How can a small protein grip a surface where greasy side chains lie among charged groups and exposed backbone? It must cover the nonpolar atoms while giving a partner to each polar group it takes away from water. Here a 76-residue minibinder faces that problem on UPF0340 protein STH78, from Bacillota. Every structure and outcome below is computed rather than measured.

Target sequence: MRAEARAAVGELLEAAGLSPGQVLVVGCSTSEVIGRRIGTAGSEAVAGAILEPLLEATQAAGVHLAVQCCEHLNRALVVERAAAERYDWERVTVVPVPRAGGALAARAMRRLPDAVVVEEIKADAGLDIGLTLIGMHLRRVAVPVRLKTAAIGHARVVAARTRPKLIGGARAVYEMQ

Starting binder: MERFRRRGGDGDDFLLVQVEMVLEELEKYADDPDYRRAYRKFEEELEELFNEPGISDDEFYYRLRRILLKYMYFLR

Co-folded model of the target and the binder:
């Protein structure tokens, strides 16, 4: 689990080429990682094995990590307050716990510096561990990234990067001359 | 699945990956009548959206996200 998470996020950060201050969103189902329902202690151990490599990689890149809660908390994001202030994301009042927020988000609430919860972000890349559907939190235009690390435990992994959308009509120019 | 092809769009292919994932998950549990019903309704909403004439990319992306979120209960 830990080595797979480290490999997946490393591959994504390289492919996405994020600059310091940009945002990576992650969604994770710990039950999908194990491939069955597990107790609270098992969920916390799995969350640790997954979250810690993600924190290490994003911190080394200067990238903000955003952790998606489950549907019980409207799929809200756990982020550090500095990121919420930098991008003017509106904070909301809730504390994610394993049974309402999910194990990864609950751990992120304790691990991120001055953690807060926000309902909307515009992430620059994303990692979906176990079909949690992170696409609503991605900046337009989201492009799939094919990872060599296609699974973490039993959970299918999909990833995205983003690019600026093309705008304008027939007169628009998209490359500097 | 392949019948849901984006036309005239700016190529937000990750949303299409997510559509495919939801369809596969709903189909996986097709023995459950609720999943079968959800699959049919999901397909109907997708067809309406993909066949919408003159829809902007922004409106298409927005509506697709809302459709995906509506069916997320069957992934958990």
């Amino acid at each position: 689990m830990r080595a797979e998470a480290r490999a997946a996020v490393g591959e994504l950060l390289e492919a996405a080429g994020l600059s310091p201050g940009q945002v990576l969103v992650v969604g994770c189902s710990t039950s999908e990682v194990i491939g069955r329902r597990i107790g609270t202690a098992g969920s916390e151990a799995v969350a640790g094995a997954i979250l810690e490599p993600l924190l290490e990689a994003t911190q080394a890149a200067g990238v903000h990590l955003a952790v998606q809660c489950c549907e019980h908390l409207n799929r809200a994001l756990v982020v550090e307050r500095a990121a919420a202030e930098r991008y003017d994301w509106e904070r909301v009042t809730v504390v994610p716990v394993p049974r309402a927020g999910g194990a990864l988000a609950a751990r992120a609430m304790r691990r991120l510096p001055d953690a807060v919860v926000v309902e909307e972000i515009k992430a620059d890349a994303g990692l979906d561990i176990g079909l949690t559907l992170i696409g609503m939190h991605l900046r337009r235009v989201a492009v799939p990234v094919r990872l060599k690390t296609a699974a973490i435990g039993h959970a299918r992994v999909v990833a995205a990067r983003t690019r600026p959308k093309l705008i304008g009509g027939a007169r628009a120019v998209y490359e500097m001359q | 699945m392949e019948r849901f092809r984006r036309r005239g769009g700016d190529g937000d292919d990750f949303l299409l990956v997510q559509v495919e994932m939801v369809l596969e998950e709903l189909e996986k549990y097709a023995d459950d009548p609720d999943y079968r019903r959800a699959y049919r309704k999901f397909e109907e909403e997708l067809e309406e959206l993909f066949n919408e004439p003159g829809i902007s990319d922004d409106e298409f992306y927005y509506r697709l996200r809302r459709i995906l979120l509506k069916y997320m209960y069957f992934l958990r």

The binder's first helix sets Phe14 among the target's Ile134, Leu138, Val143, Pro144 and Val158. Its third helix covers the target loop bearing Leu133 and Met136, and acidic binder residues form salt bridges with basic target side chains.

The first design makes the edit M72F in the third helix, where Met72 rests against the target's Arg75 and Leu133. Predicted binding improves on the starting design. Phe72 contacts the target's Thr132 and Leu133, and its rigid ring probably covers this loop better than flexible methionine does. This design becomes the running best.

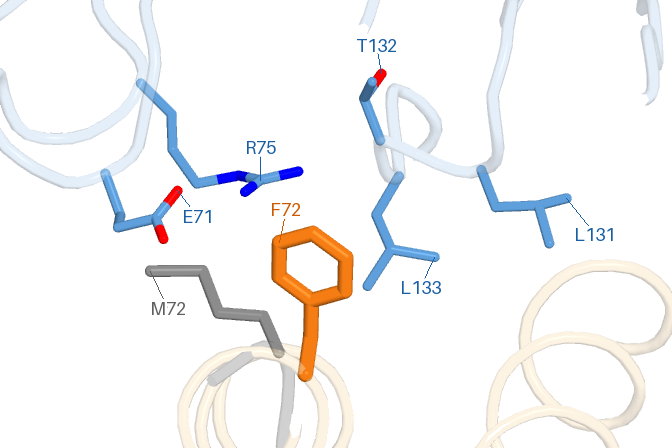
M72F near target Arg75, Thr132 and Leu133, with the old side chain gray, the new one orange and target residues blue. Throughout, dashed lines are the polar contacts of just the one model drawn; the discussion ignores those that don't recur across predictions.

Next come Q18K, D57G and D58P. In the first helix, Gln18 touches target Leu133 and hydrogen-bonds to the backbone of Ile134 and Gly135. In the third, Asp57 grazes target Arg140 and Lys165, while Asp58 pairs with Arg140. Against the running best, predicted binding is far worse, and no reliable bound arrangement emerges. Lysine may bury an unpaired charge, and glycine and proline may loosen the helix, but their effects cannot be separated.

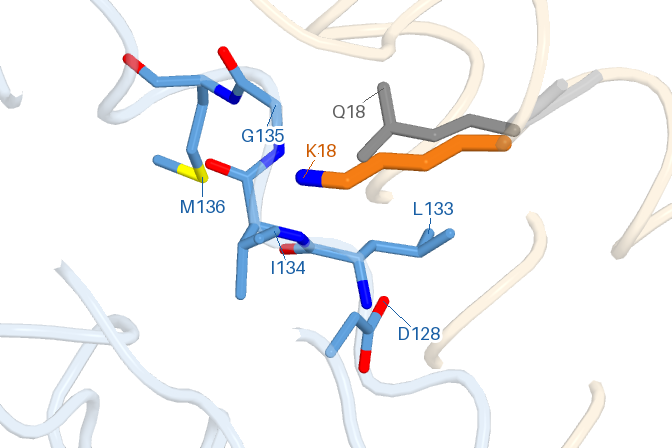
Q18K overlaid on the earlier pose, beside target Leu133, Ile134 and Gly135.

Consider D12N, E24A and E25F. The binder's loop residue Asp12 brushes target residues Ala142 to Pro144. In the first helix, Glu24 forms a salt bridge with target Arg156 and Glu25 lies against target Leu131. The modelled interaction is greatly weakened, leaving the binder's placement uncertain. Losing the salt bridge is one plausible cause, though three negative charges disappear together.

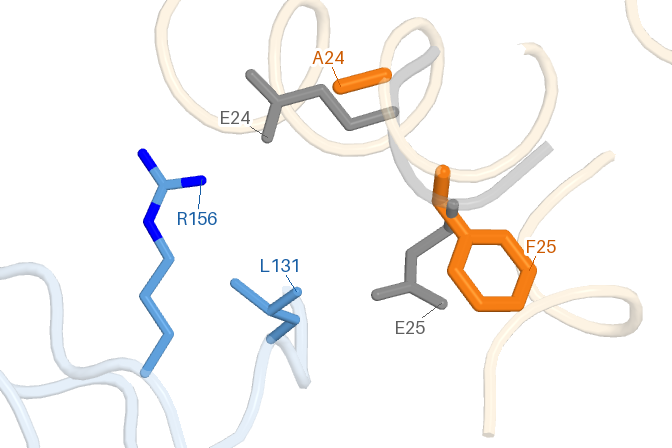
E25F and E24A on the earlier pose, with target Leu131 and Arg156.

Another design pairs D10R with F14Y. Asp10, in a binder loop, forms a salt bridge with target Arg163, and Phe14 fills the nonpolar pocket around target Leu138 and Val143. The prediction is a large regression from the running best, with no dependable contacts to inspect. The new arginine could repel Arg163, or the tyrosine hydroxyl could be costly to bury.

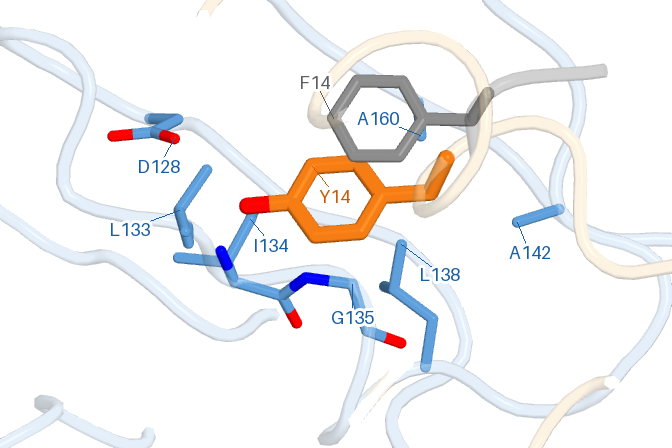
F14Y on the earlier pose, among target Ile134, Leu138, Ala142 and Ala160.

Q18M and D58E alter the binder's hydrogen bonds to the target's Ile134 and Gly135 backbone and its salt bridge to Arg140. Relative to the running best, computed binding deteriorates sharply, and the complex is poorly defined. Methionine is about the size of glutamine but lacks its amide, which may matter here; the longer acid at position 58 could also contribute.

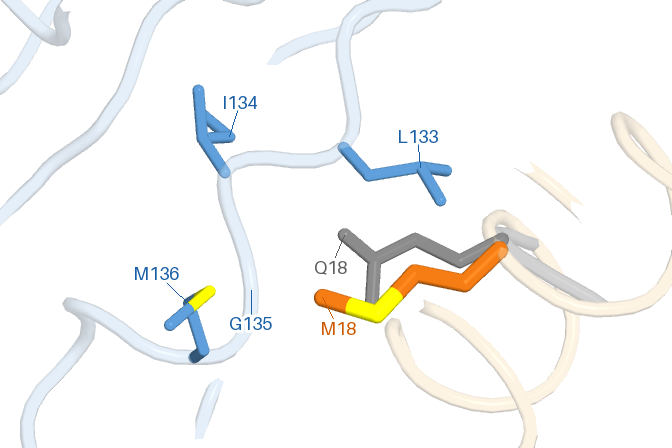
Q18M on the earlier pose, along target residues Leu133 to Met136.

Now take D12N, V17L and R65F. Asp12 makes only glancing contact, Val17 in the first helix sits against target Pro144 and Val158, and Arg65 in the third lies along target Met136. With these edits, the binder is expected to bind much less avidly, and it finds no convincing position. Crowding by leucine or loss of arginine's polar tip might be responsible.

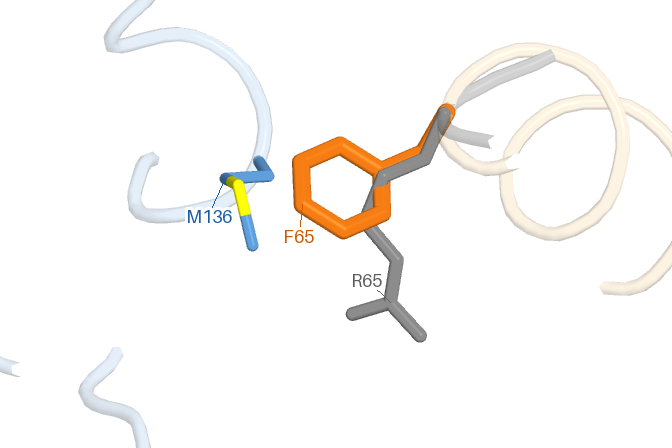
R65F on the earlier pose, next to target Met136.

D13W, Q18L and L69Y span both contacting helices. Asp13 skims target Ala142 and Pro144, Gln18 bonds to the target loop's backbone, and Leu69 touches target Arg75 and Met136. Their predicted effect is to reduce binding greatly, with no trustworthy geometry. Leucine cannot make glutamine's side-chain hydrogen bonds, although the two added aromatic groups might also be hard to accommodate.

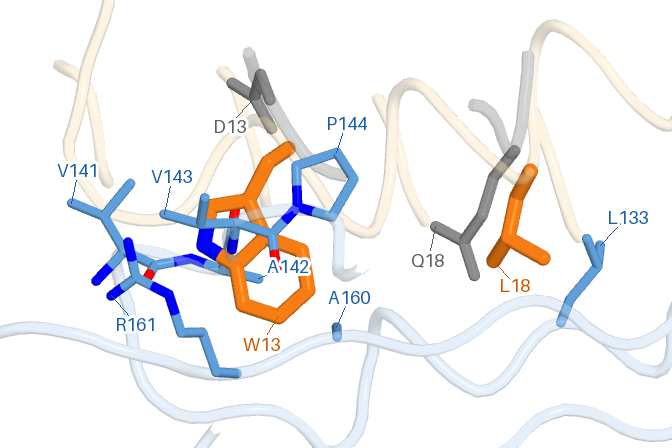
Q18L and D13W on the earlier pose, with target Leu133, Ala142 and Pro144.

The single edit E25K reverses the charge of the binder residue lying against target Leu131. Modelled binding comes out far worse than for the running best. No clear complex is obtained, and since Glu25 has no salt bridge to lose, its contacts do not explain the result in this sequence.

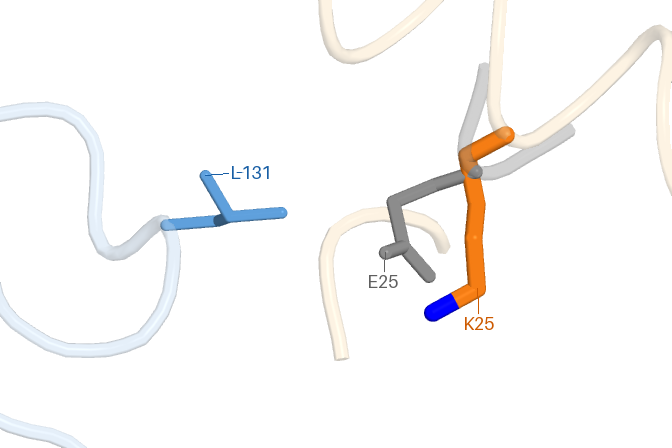
E25K on the earlier pose, beside target Leu131.

F72D replaces the binder ring that covers target Thr132 and Leu133. The predicted interaction is severely weakened, and the binder cannot be placed reliably. Aspartate gives up nonpolar contact and brings a negative charge near target Glu71, a combination likely to be unfavorable.

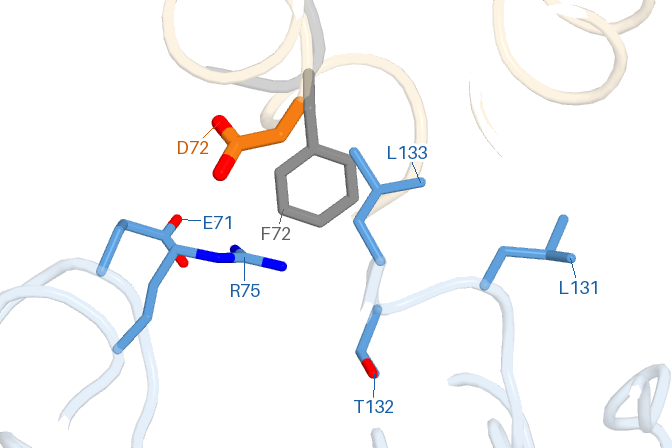
F72D on the earlier pose, near target Glu71, Arg75, Thr132 and Leu133.

F14A trims the binder side chain enclosed by target Ile134, Leu138, Val143 and their neighbors. The computed result is a steep step down from the running best, with no well-defined complex. A methyl group presumably leaves most of the pocket empty, which suggests that the ring is an anchor.

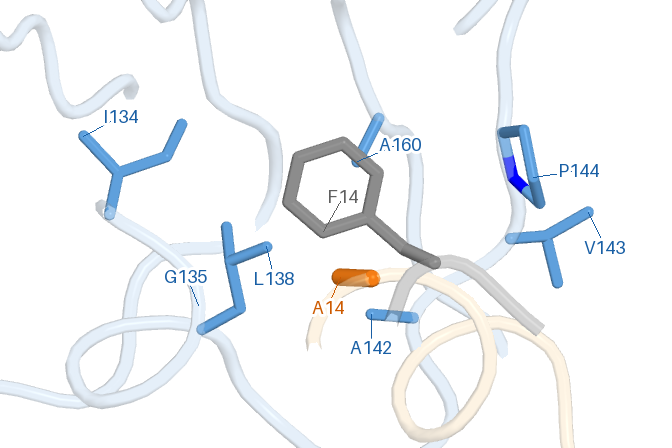
F14A on the earlier pose, among target Ile134, Leu138, Val143 and Pro144.

F14M changes the same pocket residue, together with V22L and R76V. Val22 in the first helix touches target Leu133, and the binder's terminal Arg76 pairs with target Glu71. Predicted binding deteriorates greatly, and the new contacts cannot be assigned. Methionine may be a poor match for a space suited to a flat ring, but the lost salt bridge and the larger residue at position 22 confound that reading.

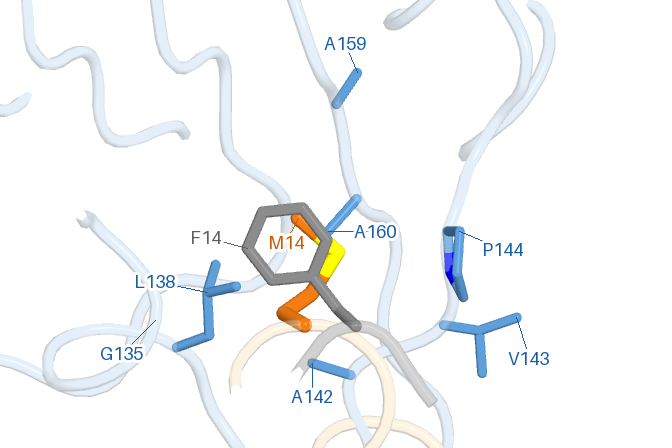
F14M on the earlier pose, with target Leu138, Val143, Pro144 and Ala160.

The running best still carries only M72F when V22I and F72N are made. Val22 touches target Leu133, and Phe72 covers both that residue and Thr132. With this pair, the binder is predicted to bind more avidly. Ile22 keeps the Leu133 contact, while Asn72 hydrogen-bonds to target Arg75 and the backbone of Glu71. Elsewhere, binder Gln18 gains a hydrogen bond to target Asp128 and binder Arg65 a salt bridge to target Glu120, although the binder loses Val17's packing and Glu24's salt bridge. A neutral amide may suit this polar edge, and isoleucine may cover Leu133 more fully. Neither edit is isolated, and both are carried forward.

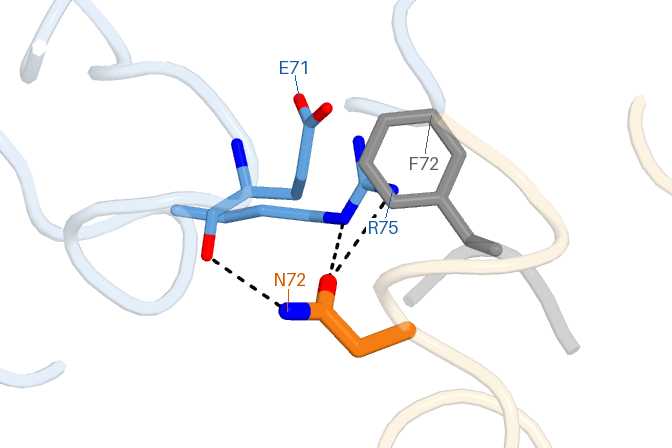
F72N with target Glu71 and Arg75, the old binder overlaid on the new pose.

Y39K lies in the binder's second helix, where Tyr39 has no persistent contact with the target. Its computed effect is to reduce binding sharply. Lys39 makes no lasting contact either, yet the new links to target Asp128 and Glu120 vanish, as does binder Arg65's hydrogen bond to the target's Met136 backbone. Binder Val17 and Glu24 regain contacts with target Pro144 and Arg156, respectively. The effect appears indirect, perhaps through helix packing in this particular sequence, and the running best stands.

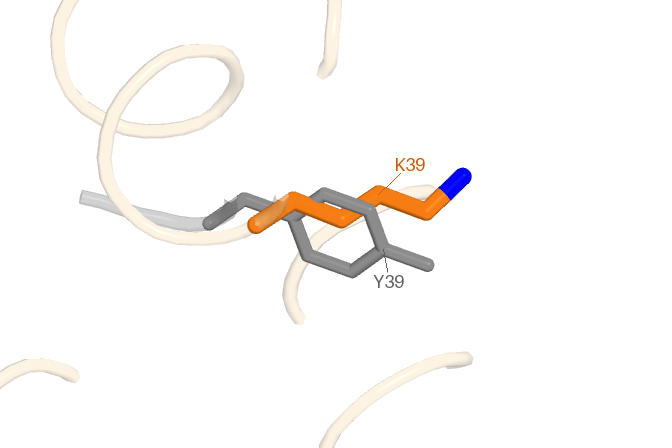
Y39K, the old binder overlaid on the new pose, with no target residue near enough to draw.

E25K, Y39K and N72F are then combined. Glu25 touches target Leu131, Tyr39 is away from the interface, and Asn72 bonds to target Glu71 and Arg75. Against the running best, predicted binding is better, and all three edits are kept.

The binder shifts on the target. Lys25 hydrogen-bonds to the backbone of target Leu131 and lies against Leu133, despite the nearby positive charge of Arg75. Phe72 now reaches target Arg75, Leu133, Met136 and His137. Binder Asp12 and Asp13 gain hydrogen bonds to the backbone of target Ala142, while Lys39 still has no regular partner. Each lysine edit alone greatly lowers predicted binding in an earlier design, so their effects seem to depend on the surrounding sequence and the pose it allows.

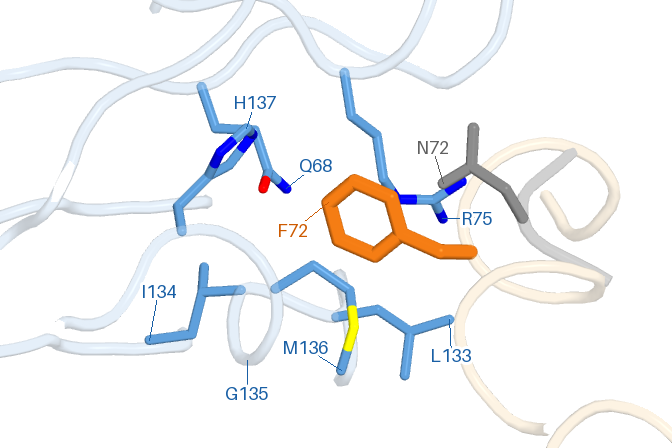
N72F with target Arg75, Leu133, Met136 and His137, the old binder overlaid on the new pose.

Consider K28Y, R65K and L68I. Lys28 in the first helix forms a salt bridge with target Glu32. Arg65 and Leu68 in the third both touch target Met136, and Arg65 also bonds to its backbone. The modelled interaction is much weakened. Tyr28 has no stable contact, Lys65 keeps the packing without the hydrogen bond, and Ile68 only brushes target Leu133. New salt bridges from binder Asp12 and Asp58 to target Arg140 apparently cannot offset these losses.

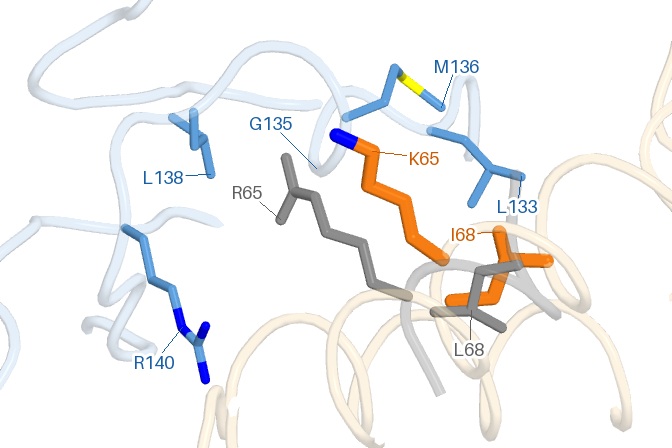
R65K and L68I near target Leu133, Met136 and Arg140.

The best design overall therefore carries V22I, E25K, Y39K and M72F. Its predicted binding is far better than that of the start, and its interface is modelled with confidence.

Final binder: MERFRRRGGDGDDFLLVQVEMILEKLEKYADDPDYRRAKRKFEEELEELFNEPGISDDEFYYRLRRILLKYFYFLR

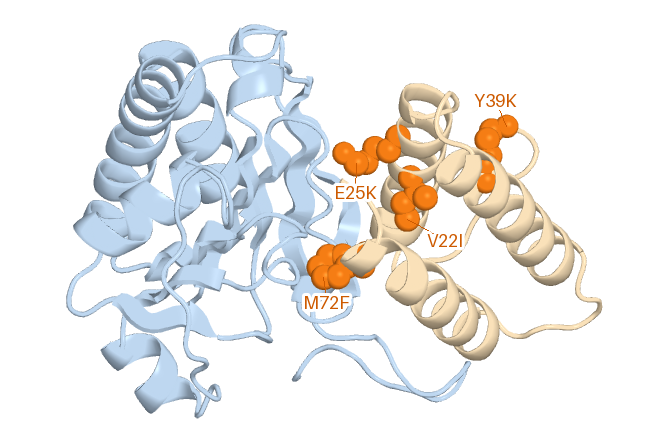
The final complex, with the target pale blue, the binder pale orange and side chains that differ from the start as orange spheres.

What does this target want? The predictions favor phenylalanine at binder position 14 to fill the nonpolar pocket, and glutamine at 18 to meet the target backbone at Gly135, although Gln18 is only ever changed alongside other residues. They favor nonpolar cover for target Leu131, Leu133 and Met136, supplied by binder Met21, Ile22, Leu68, Leu69 and Phe72. Position 72 also accepts a hydrogen-bonding asparagine in the company of Ile22. At the rim, the favored design pairs binder Glu24, Lys28 and Asp58 with target Arg156, Glu32 and Lys165, respectively, and uses Arg65 to reach the target's Met136 backbone.

The predictions argue against cutting back the ring at 14 or placing aspartate at 72 and, less directly, against removing the hydrogen bonds at 18 and 65. Lysines at 25 and 39 are favored only within the combination that includes Ile22 and Phe72, so such edits are best judged in the sequence that will carry them.